Engineer: The target is the HPr-rel-A system PqqD family peptide chaperone from Lamprocystis.

Target sequence: MKGTTPGGDRYLSPADTRVVATWGAESSVYCRRTGDTHLLSILPAELLAMLPPEPTDLETITTRMARSCAQPVTPEWTARIRSMLDELVRLELVDRLPE

Starting minibinder sequence: NEIIEELKNLSEYGIITFPNPKEAIEFLKELKKEFKEIIKTKEDFEKYFNVFKRALKILAVLEIVTQDNPEDRKAVRELTQEFLKIFIKFIEEQ

Modelled complex:
């Protein structure tokens, strides 16, 4: 069974599952699915806020984040964005769609 | 380690998670105690201003999600008032 598809995994942020308070560049987020409250520093807060409602691939997310943060797209940057996305998925603030 | 320093040193990639409102409230009560013990001058307040902002952000969400629990709602309001008094005190010392 070939599970690999062009574009890889896609991510989306289901807005109806959370309560958000933002001050400056950081956010506090309550997740209705888990009952957890999260304090998000500037980068995960921006990542969560930037995700569009439609599923979006890692390459696109990484590039948009790099532009928003005035950072170059490097392997180190991509790995950090992927790590933050994986964490946000684990916290149920972001949904990952396989394929 | 002191929780005020843990919160101050949270990296720009960092996330702190509280598994329920009561645990977040207890964290903020301890943070308040540390704030009062450590922050004595305007210079101290400026050094820890990000911690203060982070505390208020957590409280803002807790204000919404504790509406159905009177004890938690009261604790959140009292904490918010106490943190805001600290803010006003040091802003007025310009």
């Amino acid at each position: 069974m070939k599970g690999t598809t062009p574009g890889g995994d896609r991510y989306l942020s289901p807005a109806d599952t959370r309560v958000v308070a933002t001050w400056g560049a950081e956010s506090s987020v309550y997740c209705r699915r888990t009952g957890d409250t999260h304090l998000l520093s500037i980068l995960p807060a921006e990542l969560l806020a930037m995700l569009p409602p439609e599923p979006t691939d890692l390459e696109t997310i990484t590039t948009r984040m790099a532009r928003s943060c005035a950072q170059p797209v490097t392997p180190e940057w991509t790995a950090r964005i992927r790590s933050m996305l994986d964490e946000l998925v684990r916290l149920e603030l972001v949904d990952r769609l396989p394929e | 380690n002191e929780i005020i320093e843990e919160l101050k040193n949270l990296s720009e990639y960092g996330i702190i998670t509280f598994p329920n409102p009561k645990e977040a409230i207890e964290f903020l009560k301890e943070l308040k105690k540390e704030f009062k013990e450590i922050i004595k001058t305007k210079e101290d307040f400026e050094k820890y201003f990000n911690v203060f902002k982070r505390a208020l952000k957590i409280l803002a969400v807790l204000e919404i999600v504790t509406q159905d629990n009177p004890e938690d709602r009261k604790a959140v309001r009292e904490l918010t008032q106490e943190f805001l008094k600290i803010f006003i005190k040091f802003i007025e010392e310009q």

Analyst: All the structures and binding effects we discuss are computed predictions, and none is a measurement.

Engineer: With the starting design as the reference, what does R to Y at binder position 54 do?

Analyst: The predicted effect is strongly negative. In the reference, R54 on the binder's third helix forms a salt bridge with target E26 and packs against target L39. The mutant has no reliable docked model, perhaps because tyrosine removes the positive charge that pairs with E26.

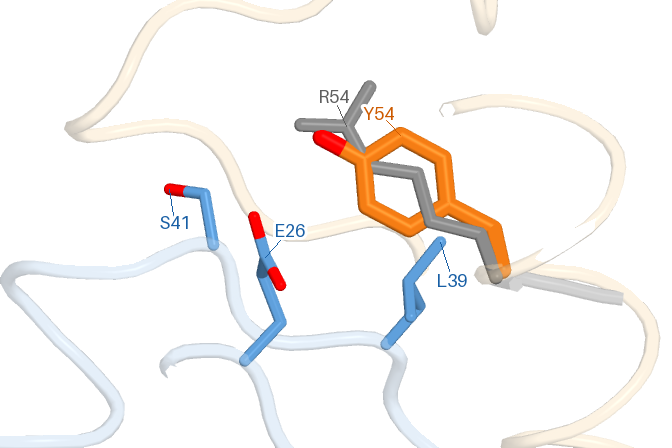
R to Y at position 54 near target E26, L39 and S41, with the old side chain gray, the new one orange and target residues blue. Throughout, dashed lines are the polar contacts of just the one model drawn; the text goes by what most predictions agree on, which may be fewer bonds.

Engineer: What about F to S at position 18?

Analyst: Computed binding goes down sharply. F18, on the binder's first strand, makes a backbone hydrogen bond with target T37, and the mutant cannot be placed confidently. Serine could form the same bond, so I infer that the large ring helps hold the strand in position.

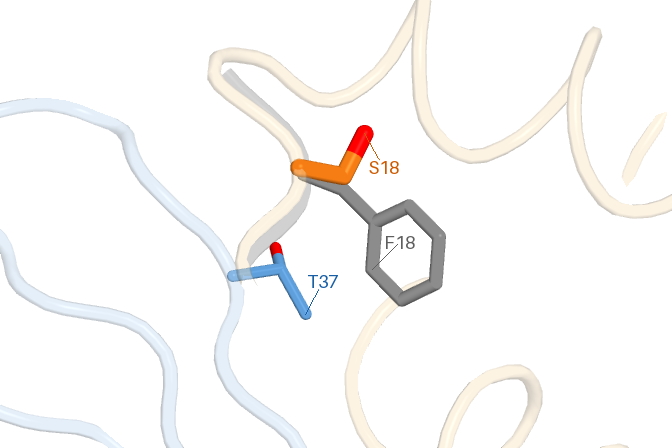
F to S at position 18, with target T37.

Engineer: And Y to Q at position 13?

Analyst: It ranks about the same, so the reference stays. Binder Y13 sits in a loop against target L43, R80 and M84. Glutamine loses L43, keeps the others and hydrogen-bonds to R80, while binder E12 gains a salt bridge to R80. The polar gains may offset the lost packing.

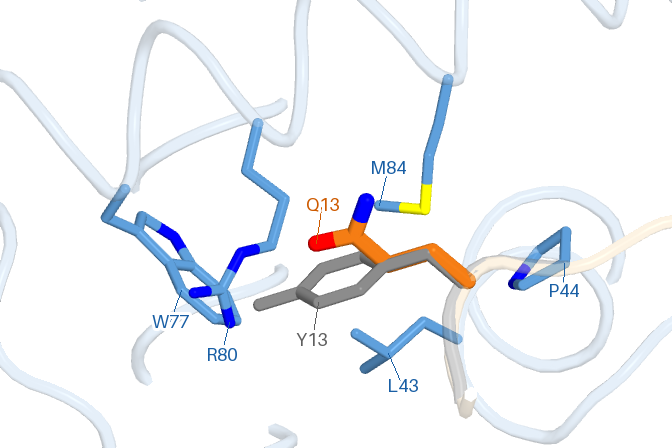
Y to Q at position 13, with target L43, R80 and M84.

Engineer: How does I to Y at position 58 fare?

Analyst: It is predicted to impair binding severely. Binder I58, on the third helix, rests against target L39, a natural hydrophobic pairing. With tyrosine, no convincing complex emerges, possibly because the longer, polar-tipped ring does not fit that space.

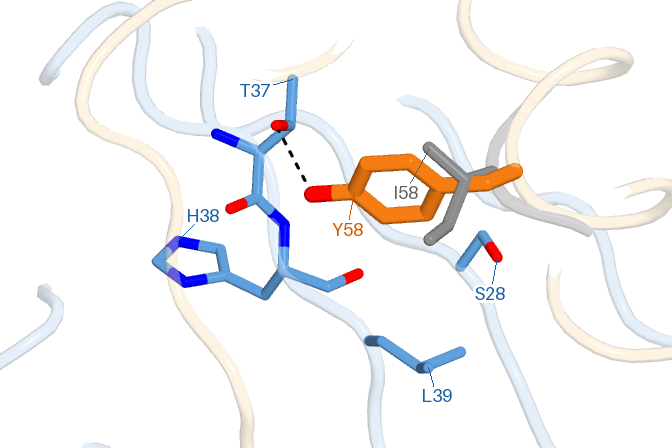
I to Y at position 58, with target S28, T37, H38 and L39.

Engineer: What happens with R to E at position 54?

Analyst: This mutant ranks far worse. Its docking is too uncertain to read contacts from, but glutamate puts a negative charge where arginine pairs with target E26, so repulsion plausibly replaces attraction.

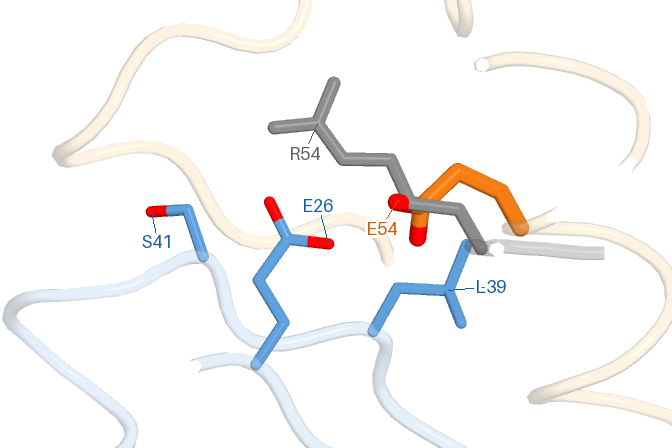
R to E at position 54, with target E26, L39 and S41.

Engineer: And R to Q at the same position?

Analyst: That is expected to reduce affinity greatly, again with no dependable bound model. Glutamine is polar but neutral, so simply avoiding repulsion with target E26 seems insufficient. Like tyrosine and glutamate, it cannot supply the salt bridge.

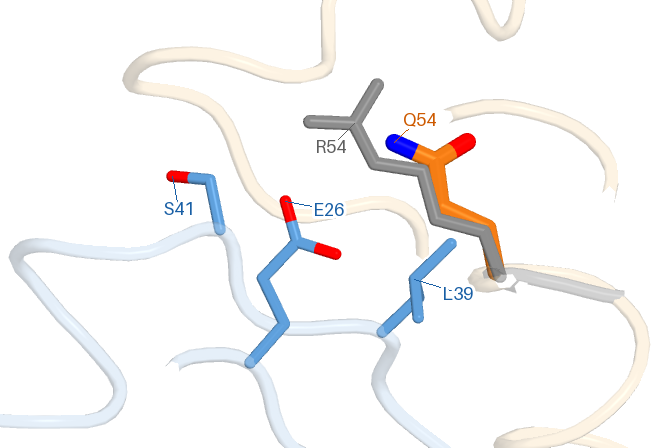
R to Q at position 54, with target E26, L39 and S41.

Engineer: What about R to K there?

Analyst: Computed binding goes down, though less steeply, and R54 stays. Lysine keeps the salt bridge to target E26 and the packing on target L39. Binder G14 gains a backbone hydrogen bond to target S41, but binder L10 loses target L39 and binder K57 loses target S27. Together, the substitutions suggest that positive charge matters most, while arginine's reach and shape help seat the surrounding residues.

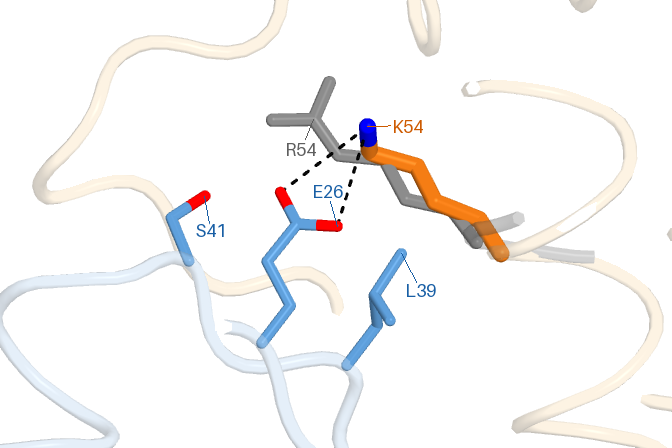
R to K at position 54, with target E26, L39 and S41.

Engineer: What does L to I at position 10 do?

Analyst: The predicted effect is neutral, and leucine stays. From the binder's loop, L10 packs against target L39 and S41, whereas isoleucine only grazes them. Close packing here appears to contribute little.

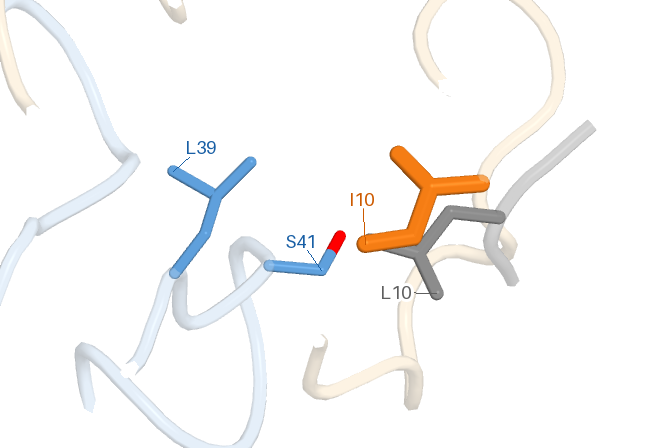
L to I at position 10, with target L39 and S41.

Engineer: And A to V at position 60?

Analyst: Computed binding holds level, so the edit is not kept. Binder A60, on the third helix, hardly reaches target A21, and the larger valine packs against it. There is room for the extra carbons, but filling it brings no evident benefit.

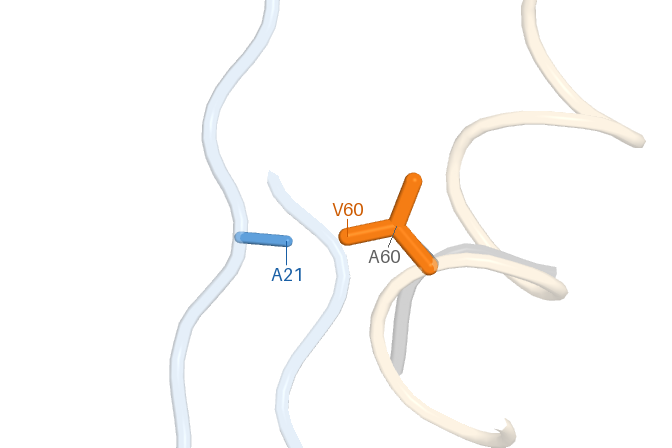
A to V at position 60, with target A21.

Engineer: How about S to P at position 11?

Analyst: It is predicted to improve binding, and this mutant becomes the reference. Both residues hydrogen-bond to target S41 through the binder's loop backbone. Elsewhere, binder I16 gains packing on target L39, and binder Y13 loses target L43. Proline restricts backbone motion, so it may hold the loop in a shape suited to binding.

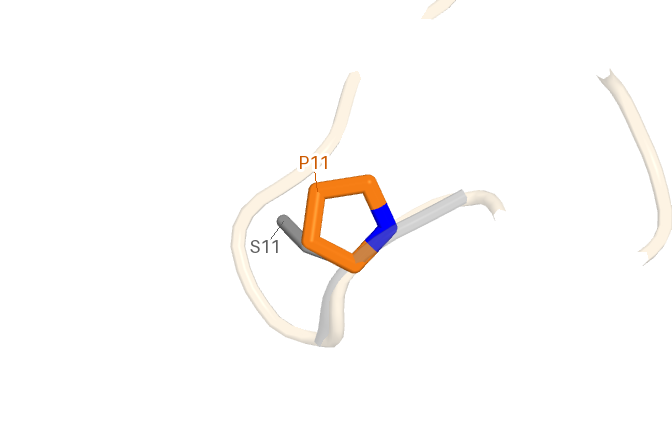
S to P at position 11, with no target residue close enough to be drawn.

Engineer: What does G to P at position 14 do to this reference?

Analyst: Its predicted effect is heavily negative. Binder G14, just before the first strand, makes a backbone hydrogen bond with target S41, and the mutant finds no trustworthy placement. Proline has no amide hydrogen and cannot adopt many of glycine's conformations, and either limitation could disrupt that pairing.

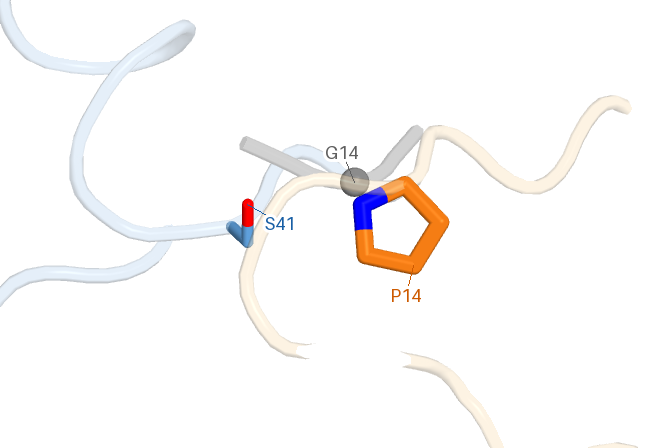
G to P at position 14, with target S41.

Engineer: And I to E at position 15?

Analyst: The mutant ranks much worse. Binder I15, on the first strand, nestles against target L40, P44 and L91, all nonpolar. With glutamate the binding arrangement is uncertain, probably because burying a charge in that patch is costly.

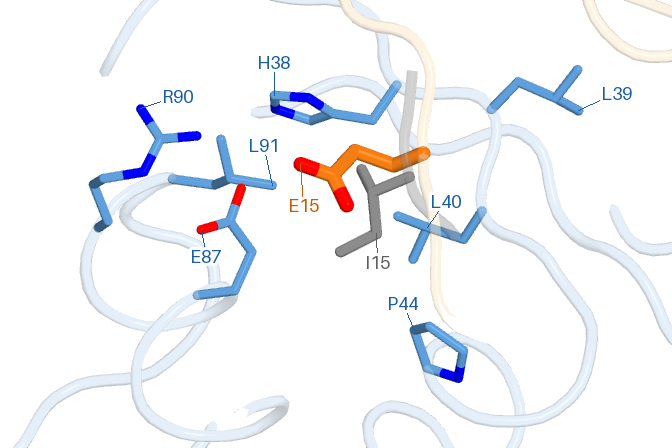
I to E at position 15, with target residues including L40, P44 and L91.

Engineer: What about K to A at position 8?

Analyst: This is expected to enhance affinity, so it joins P11 in the reference. Neither lysine nor alanine at this spot on the binder's first helix touches the target consistently, and the contacts do not explain the gain. Alanine's preference for helices is one possibility.

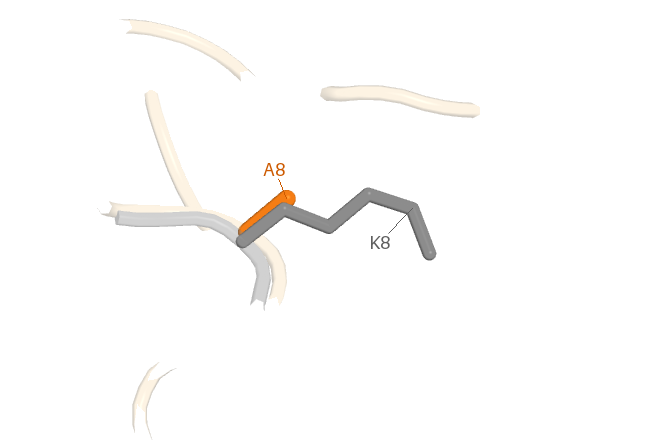
K to A at position 8, with no target residue close enough to be drawn.

Engineer: How does K to I at position 57 turn out?

Analyst: Computed binding goes up, and the edit is carried forward. On the binder's third helix, K57 packs against target T22, W23, E26 and S27, with a backbone hydrogen bond to target S28. Isoleucine gives up T22 and that bond, keeps the rest and adds packing on target S28 and L39. Binder F52 also gains target W23, and binder V61 gains target V20. A compact hydrophobic side chain seems to fit between W23 and L39 better than lysine, which makes no salt bridge here despite the nearby E26.

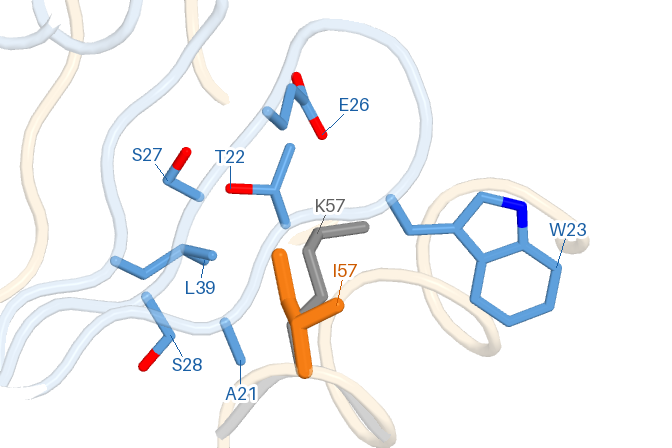
K to I at position 57, with target T22, W23, E26, S27, S28 and L39.

Engineer: And F to W at position 52?

Analyst: The ranking is essentially unchanged, so F52 remains. Either ring on the binder's third helix packs against target W23. With tryptophan, binder F49 loses W23 and binder I57 loses target L39, so the added bulk may merely rearrange the packing.

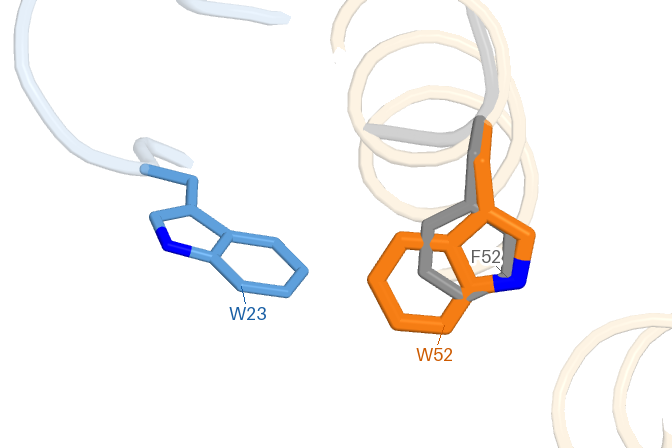
F to W at position 52, with target W23.

Engineer: What does E to D at position 12 do?

Analyst: No real change in affinity is predicted, and the reference stands. Both loop residues pack against target L43 and pair with its backbone. Aspartate adds packing on target I42 but loses the backbone hydrogen bond to target S41, apparently an even trade.

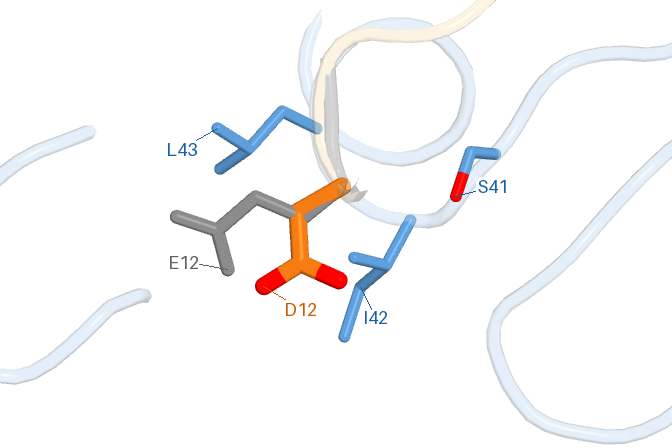
E to D at position 12, with target S41, I42 and L43.

Engineer: And Y to F at position 13?

Analyst: It ranks level with the reference and is not adopted. Both rings pack against target R80, and binder I57 gains a backbone hydrogen bond to target S28. The hydroxyl looks dispensable, and the earlier glutamine result suggests the ring is too.

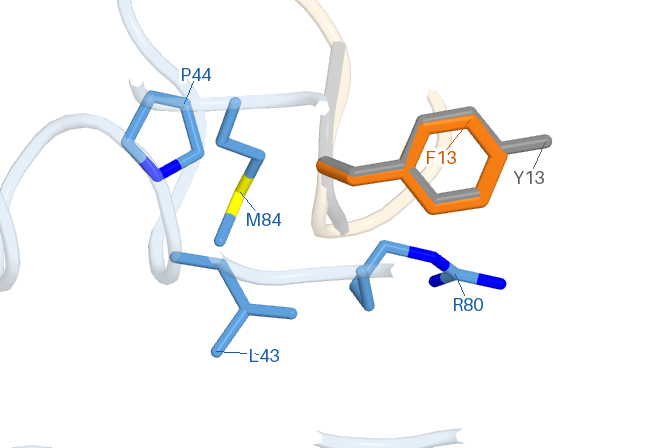
Y to F at position 13, with target L43, P44, R80 and M84.

Engineer: Which design comes out best overall?

Analyst: The one combining S to P at position 11, K to A at position 8 and K to I at position 57. It ranks far better than the start, and its predicted interface is confident.

Final sequence: NEIIEELANLPEYGIITFPNPKEAIEFLKELKKEFKEIIKTKEDFEKYFNVFKRALIILAVLEIVTQDNPEDRKAVRELTQEFLKIFIKFIEEQ

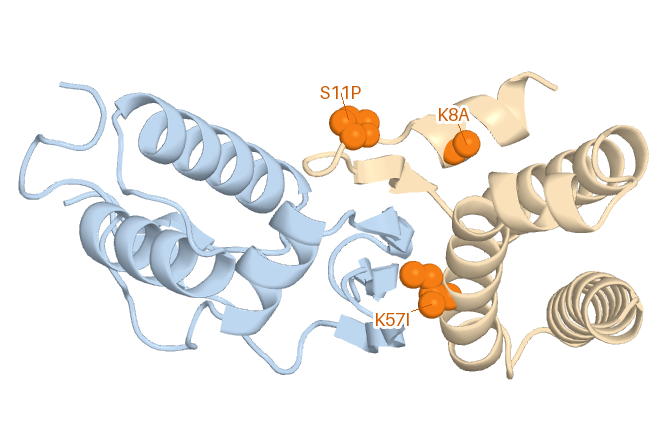
The final complex, with the target pale blue, the binder pale orange and side chains that differ from the start as orange spheres.

Engineer: What does this target want from a binder?

Analyst: The predictions favor a loop and strand that follow the target's backbone, with binder E12, G14, I16 and F18 hydrogen-bonding to target L43, S41, L39 and T37, respectively. Along that stretch they favor proline at 11, glycine at 14, a hydrophobic side chain at 15 against target L40, P44 and L91, and phenylalanine at 18.

On the third helix they favor arginine at 54 for target E26, and isoleucine at 57 and 58 against target L39. Binder F49, F52, L56 and I57 gather around target W23, while binder V61, I64 and V65 cover the patch from target V19 to A21 and Y30. Away from the interface, alanine is preferred to lysine at 8.

Binder positions 10, 12, 13, 52 and 60 tolerate the edits tried without gaining from them. The predictions argue against replacing R54, especially with a neutral or acidic residue, and against proline at 14, a negative charge at 15, a small polar residue at 18 or a bulky ring at 58.